# Side-chain swaps in a minibinder against a lipocalin-like protein

The target is a lipocalin-like domain-containing protein from *Mucilaginibacter*.

Target sequence: MLTLRKFAFLICPLGLLGASAVNSLEGTYEYAGGIYNNKAEAASKEYKLQRRYNDAEYEATFIEPGQDTIVYEQGKYALPNDSTCLEIQTYSREPSKTLNKTMFYKYRISHDTLTFRGTLPNGTTVQEYWKKVSR

Starting binder: SYDNLLDIVKAIDFDSMNAEDLKHQIYVMFKIMAGVMAEEESEKVKKKYEDIIEGNPDISRDELKELAEEVQDILIEGIKKAKAAAQ

Co-folded model of the target and the binder:
């Protein structure tokens, strides 16, 4: 007489650890400069810009010493593959040309630096560097 | 995830856009289609709607909104099919 038993899947911890970094941007990143229409710009020395990503959403903040932190942008994101980031801005503190529009960016993560590349609606080419901060 | 992608595509607000922004969003949706639909199918959709837009240089904002809504519906169905096939 054969008895069918319920199979318990053993989840290998190594497989879980090796896969997690490619499928999300989760973390907090600080603006480290960019290239706009082929002209390099350095990050400000007077304030910081940060972007925080969870599994589906992002929040952008302006941080100035001695001042309350200001959330200036929020939205949703998706990574349809390992080099494409789609964002839709759902909140902006100031009037925004990209509010409720989907933006198509290329991205790459290298040595804790998140690089975004794209073209803004006005035709400006953008390459931005966002360095992951410890949190 | 396909759920995050659906949420993004569904959240696009065409009502607030002028004609230039509507065209831009249609082309963004074509790029998303290329990543989630079969190449032949996504190219057919892109060709159809590009021909309408390029063949009508006087196309109105309201006509572009209708086209964007059609493209959005096709894209949403394509993402749903890709999600179902992955399960």
């Amino acid at each position: 007489m054969l008895t069918l038993r319920k199979f318990a899947f053993l989840i290998c911890p190594l497989g879980l650890l090796g896969a997690s970094a490619v499928n999300s941007l989760e973390g907090t990143y600080e603006y480290a400069g960019g290239i706009y229409n082929n002209k390099a710009e350095a990050a400000s020395k007077e304030y910081k810009l940060q972007r925080r990503y969870n599994d589906a959403e992002y929040e952008a903040t302006f941080i100035e010493p001695g001042q309350d932190t200001i959330v200036y942008e929020q939205g949703k994101y998706a990574l349809p593959n390992d080099s494409t980031c789609l964002e839709i801005q759902t909140y902006s503190r100031e009037p925004s040309k990209t509010l409720n529009k989907t933006m198509f960016y290329k991205y790459r993560i290298s040595h804790d630096t998140l690089t975004f590349r794209g073209t803004l609606p006005n035709g400006t080419t953008v390459q931005e560097y966002w360095k992951k901060v410890s949190r | 995830s396909y759920d995050n992608l659906l949420d993004i595509v569904k959240a696009i607000d065409f009502d607030s856009m002028n004609a230039e922004d509507l065209k831009h969003q249609i082309y963004v949706m074509f790029k998303i289609m290329a990543g989630v639909m079969a190449e032949e199918e996504s190219e057919k959709v892109k060709k159809k709607y590009e021909d309408i837009i390029e063949g009508n240089p006087d196309i109105s904002r309201d006509e572009l909104k209708e086209l964007a809504e059609e493209v959005q519906d096709i894209l949403i169905e394509g993402i749903k099919k890709a999600k179902a096939a992955a399960q």

Every structure and binding outcome here is a computational prediction, not a measurement.

## Mutant 1

The swap is I to L at binder position 8. Predicted verdict: neutral. From helix 1, isoleucine rests against the target's strand residues K76, Y77, A78, L86, I88 and T102. Leucine gives up K76, A78 and T102 but reaches E87, and nearby contacts reshuffle. The starting binder remains the parent sequence, the best design so far.

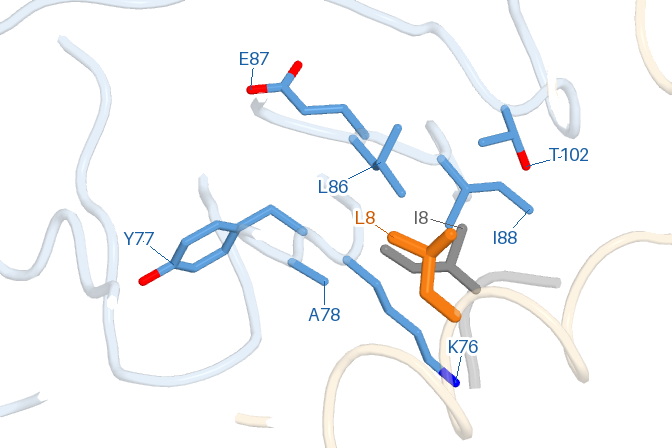
I to L at position 8 near target K76, L86 and I88, with the old side chain gray, the new one orange and the target blue. The close-ups each come from a single predicted structure, whose polar contacts are dashed; some don't hold up in repeat predictions, and the text doesn't count them.

## Mutant 2

Carrying A to L at position 11, the binder is predicted to interact more strongly than the parent sequence. Alanine, in helix 1, touches target I88. Leucine also reaches K76, probably covering the greasy stem of that lysine. This swap is kept.

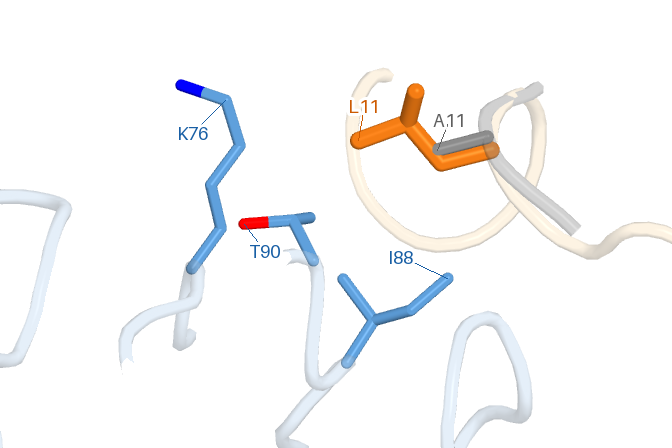
A to L at position 11, beside target K76, I88 and T90.

## Mutant 3

One would expect the mutant with H to Y at position 24 to bind about as tightly as the parent sequence. In helix 2, histidine meets the target's loop residue P121. The larger ring adds M103 without evident benefit, so histidine stays.

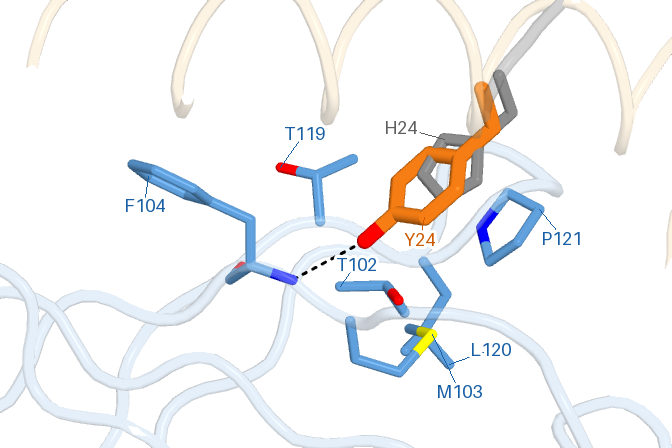
H to Y at position 24, near target M103 and P121.

## Mutant 4

With L to I at position 11, the complex is predicted to form less readily. Both side chains touch target K76 and I88, so the contacts alone don't explain the loss. Branching closer to the backbone may suit this helical site less well.

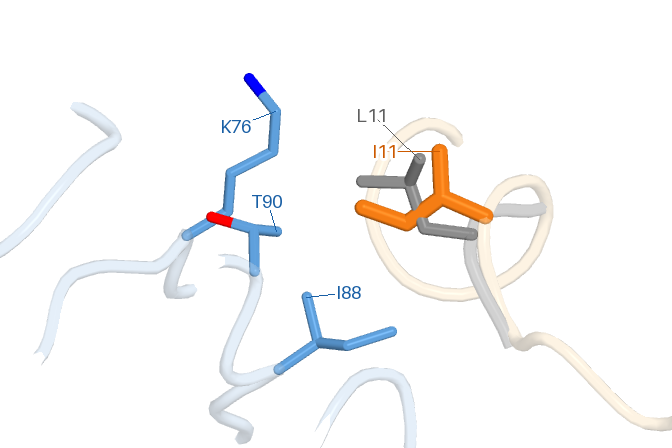
L to I at position 11, with target K76, I88 and T90.

## Mutant 5

Next is Q to R at position 25. Predicted verdict: a large loss. Glutamine, in helix 2, lies against target K101 and hydrogen-bonds to the backbone of T102. With arginine, the binder cannot be placed reliably. A longer, positive side chain plausibly spoils that bond and repels the lysine.

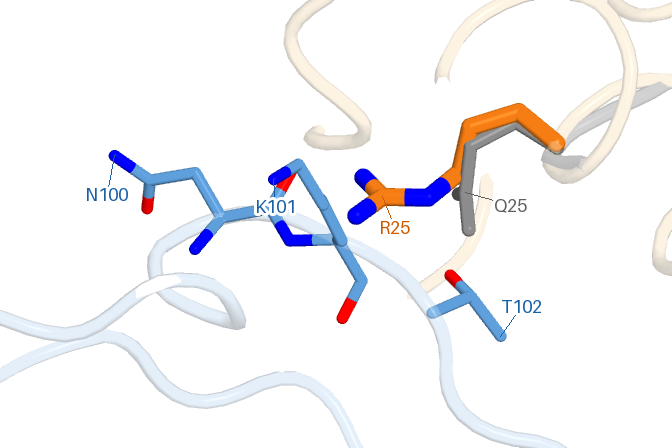
Q to R at position 25, overlaid on the parent's pose beside target N100, K101 and T102.

## Mutant 6

Carrying D to N at position 21, the binder has a weaker modelled interaction than the parent sequence. This helix 2 aspartate forms a salt bridge with target K101. Asparagine, similar in size but uncharged, keeps the contact and loses the bridge, suggesting that the charge matters.

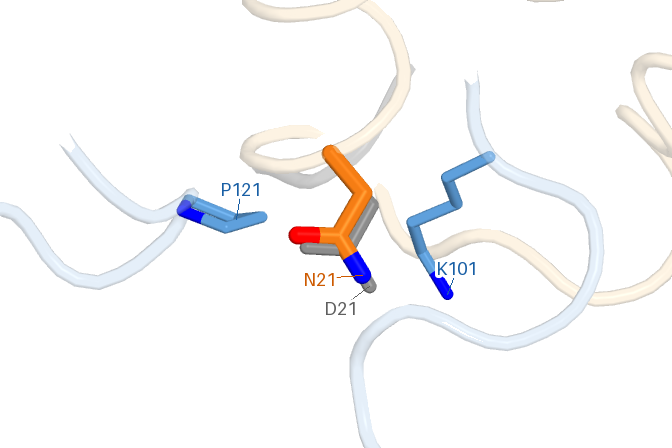
D to N at position 21, with target K101 and P121.

## Mutant 7

One would expect M to L at position 17 to leave binding about as tight. Either side chain reaches from the binder's loop to target K101. Elsewhere, binder I8 trades its contacts with A78 and L86 for a backbone hydrogen bond to T102. The parent sequence keeps methionine.

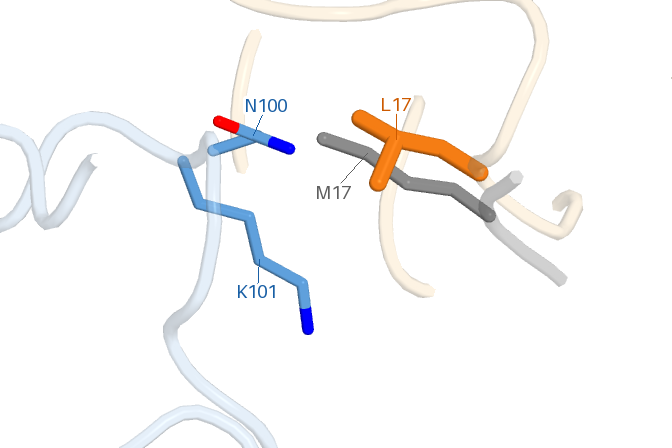
M to L at position 17, beside target N100 and K101.

## Mutant 8

If the binder takes M to A at position 17 and D to E at position 21, its complex is expected to form far less readily. Both original residues lean on target K101. Their replacements only graze it, with glutamate also brushing K97, and the salt bridge disappears. Charge apparently needs the right geometry, though neither swap can be blamed alone.

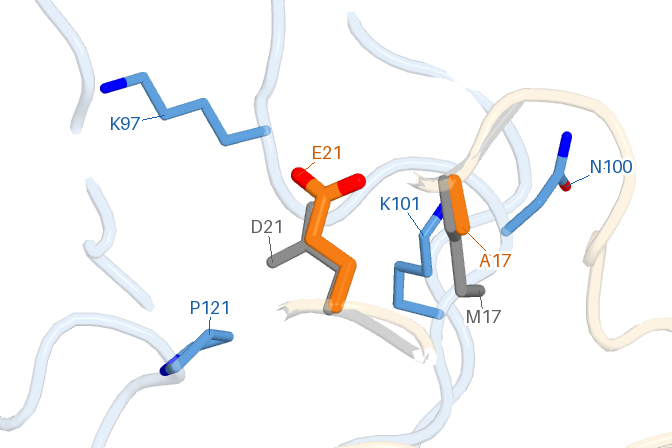
M to A at position 17 and D to E at position 21, near target K97 and K101.

## Mutant 9

The swap is L to S at position 11. Predicted verdict: a loss. Small, polar serine keeps target I88 but lets go of K76. Binder D7 gains a salt bridge to that lysine, which seemingly cannot replace leucine's nonpolar packing.

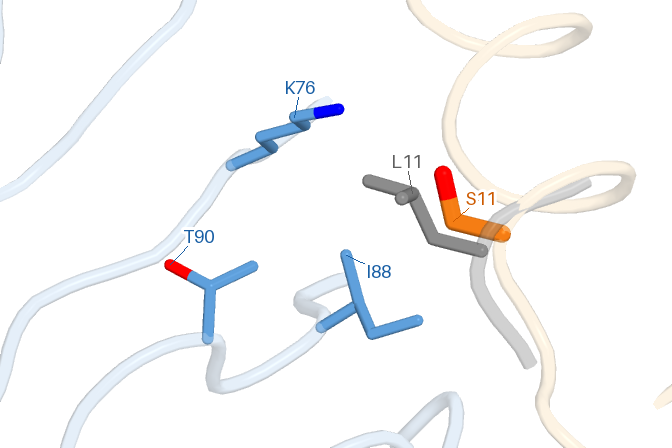
L to S at position 11, facing target K76, I88 and T90.

## Mutant 10

Carrying N to Q at position 4 and I to Y at position 12, the binder is predicted to interact far more weakly. In helix 1, N4 hydrogen-bonds to the backbone of target D55 and touches A56 and A78. The binder's loop residue I12 rests on target T102. The mutant has no dependable bound arrangement, and either enlargement, or both, could be responsible.

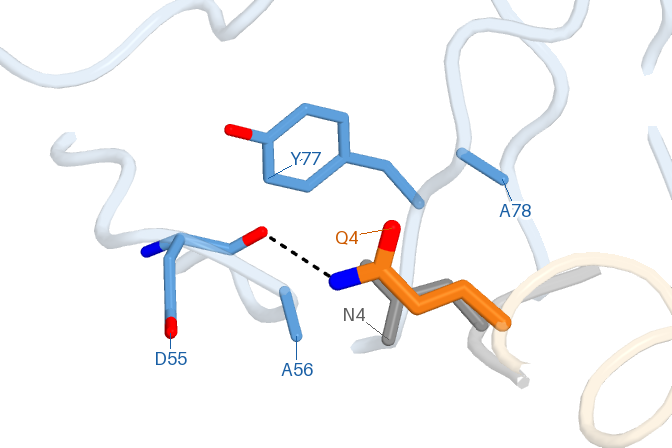
N to Q at position 4, near target D55, A56 and A78.

## Mutant 11

One would expect V to L at position 28 to weaken binding. This helix 2 side chain moves from target T102 to F104, and binder I8 loses T102 too. The extra bulk may disturb the fit around that threonine.

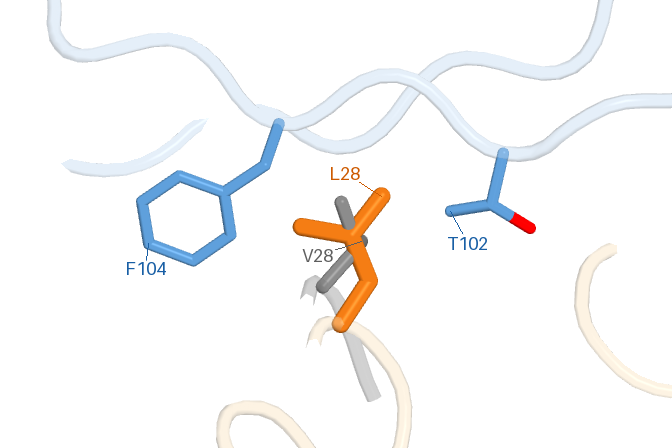
V to L at position 28, with target T102 and F104.

## Mutant 12

With I to V at position 8, the complex is predicted to form far more readily. Valine retains target K76, Y77, A78, L86 and I88, while a backbone hydrogen bond replaces the packing against T102. Binder D7 also comes against K76. Since leucine brought no gain, the smaller size may be what lets the helix settle. This mutant becomes the parent sequence.

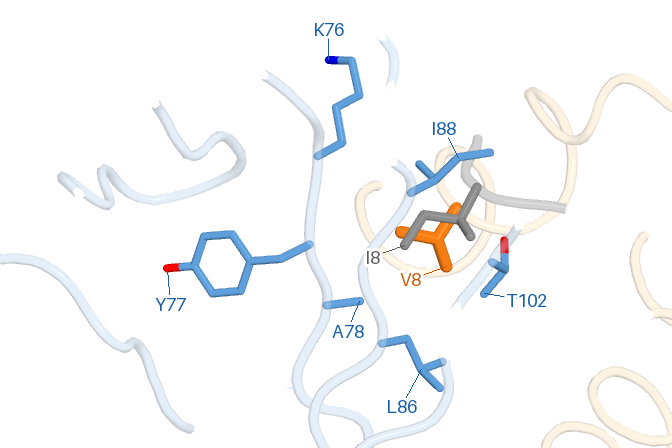
I to V at position 8, among target K76, L86, I88 and T102.

## Mutant 13

H to Y at position 24 returns on the new parent sequence. Predicted verdict: neutral. Both rings touch target M103 and P121. Tyrosine adds a hydrogen bond to the backbone of F104, but binder V28 loses T102, perhaps offsetting it. The swap is not kept.

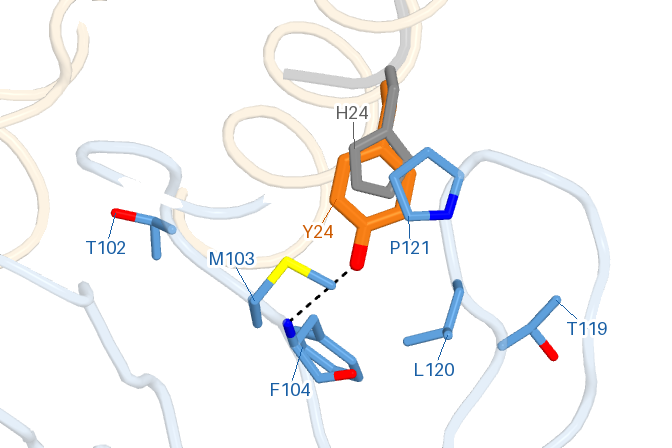
H to Y at position 24, beside target M103, F104 and P121.

## Mutant 14

Carrying F to L at position 30, the binder roughly matches the parent sequence in predicted strength. Neither side chain at this helix 2 site makes lasting contact with the target, and phenylalanine stays.

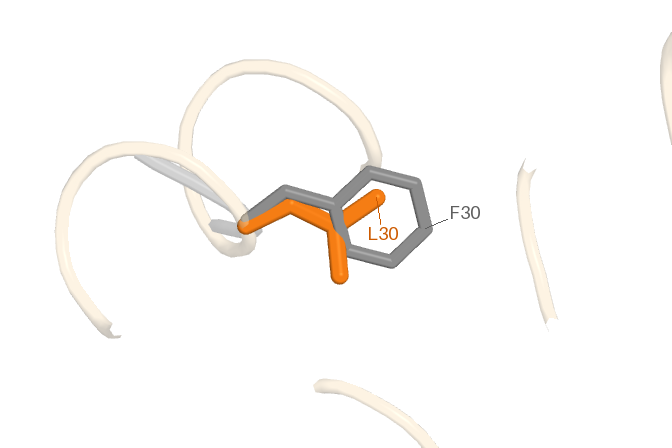
F to L at position 30, with no target residue near enough to draw.

## Mutant 15

One would expect the mutant with H to Y at position 24 and G to E at position 35 to bind more tightly. Tyrosine keeps target M103 and P121, adds L120 and hydrogen-bonds to the backbone of T119. Further along helix 2, where glycine had no stable contact, glutamate touches target P80 and F104, hydrogen-bonds to N81 and forms a salt bridge with K106.

Tyrosine alone was neutral on this parent sequence, so glutamate appears to supply the gain, either by itself or together with tyrosine. Both swaps are kept.

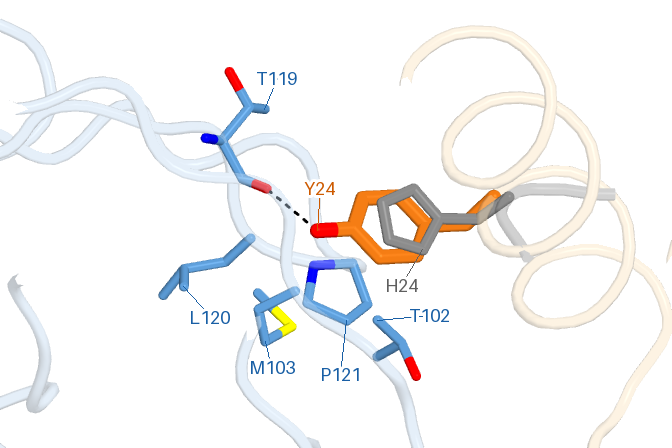
H to Y at position 24, near target M103, T119, L120 and P121.

## Mutant 16

With I to M at position 12, the complex is expected to form about as readily. Both nonpolar side chains reach from the binder's loop to target T102, and the parent sequence is unchanged.

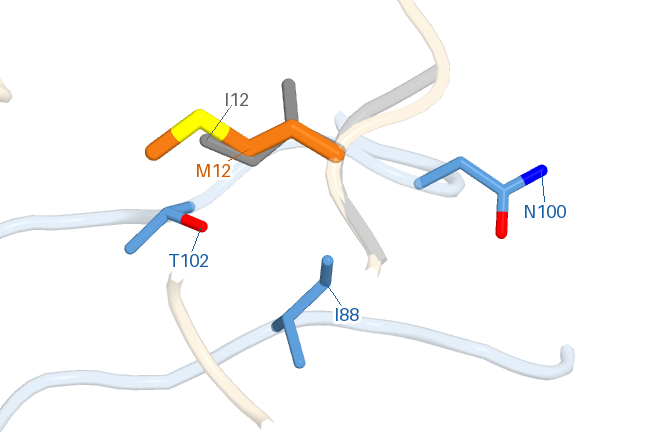
I to M at position 12, with target I88, N100 and T102.

## Mutant 17

The swap is V to W at position 36. Predicted verdict: a loss. Valine, in helix 2, only skims target P80. Tryptophan meets target L16 instead, and the binder shifts. Binder I32, E35 and I52 gain contacts with target F104, T84 and F7, respectively, but binder V8 loses K76 and E35 loses P80. The bulky ring may draw the binder away from a better fit.

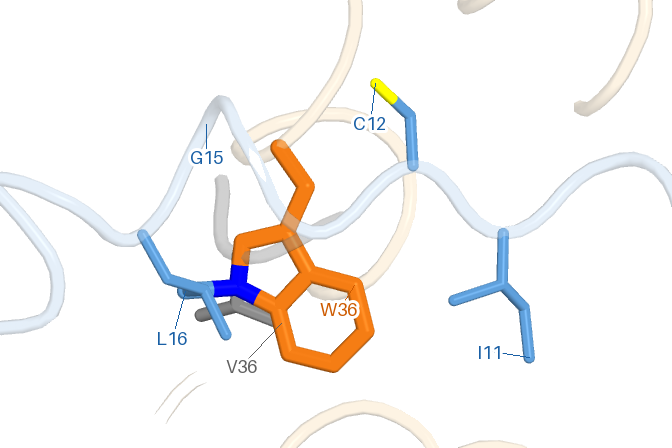
V to W at position 36 near target G15 and L16, with the old binder overlaid on the new pose.

## What this target wants

The best design, predicted to bind far better than the start, combines I to V at position 8, A to L at position 11, H to Y at position 24 and G to E at position 35.

Final binder: SYDNLLDVVKLIDFDSMNAEDLKYQIYVMFKIMAEVMAEEESEKVKKKYEDIIEGNPDISRDELKELAEEVQDILIEGIKKAKAAAQ

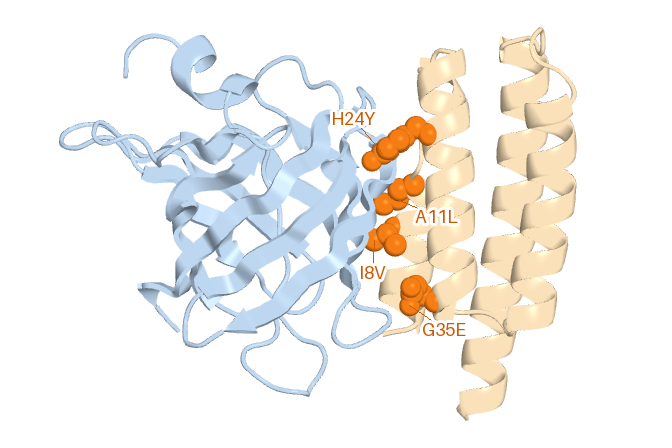
The final complex, with the target pale blue, the binder pale orange and the changed side chains as orange spheres.

On helix 1, the predictions favor closely fitted nonpolar side chains against the target's strands: compact valine at position 8, and leucine at 11 spanning target K76 and I88. The binder's loop is more tolerant, accepting isoleucine or methionine at 12 and methionine or leucine at 17.

On helix 2, they favor acids facing lysines, with binder D21 at target K101 and E35 at K106. They also favor keeping binder Q25, which bonds to the target's backbone, and the small V28. Tyrosine fits at 24 but brings no gain alone.

The predictions argue against isoleucine or serine at 11, asparagine at 21, arginine at 25, leucine at 28 and tryptophan at 36. They also disfavor pairing alanine at 17 with glutamate at 21, or glutamine at 4 with tyrosine at 12.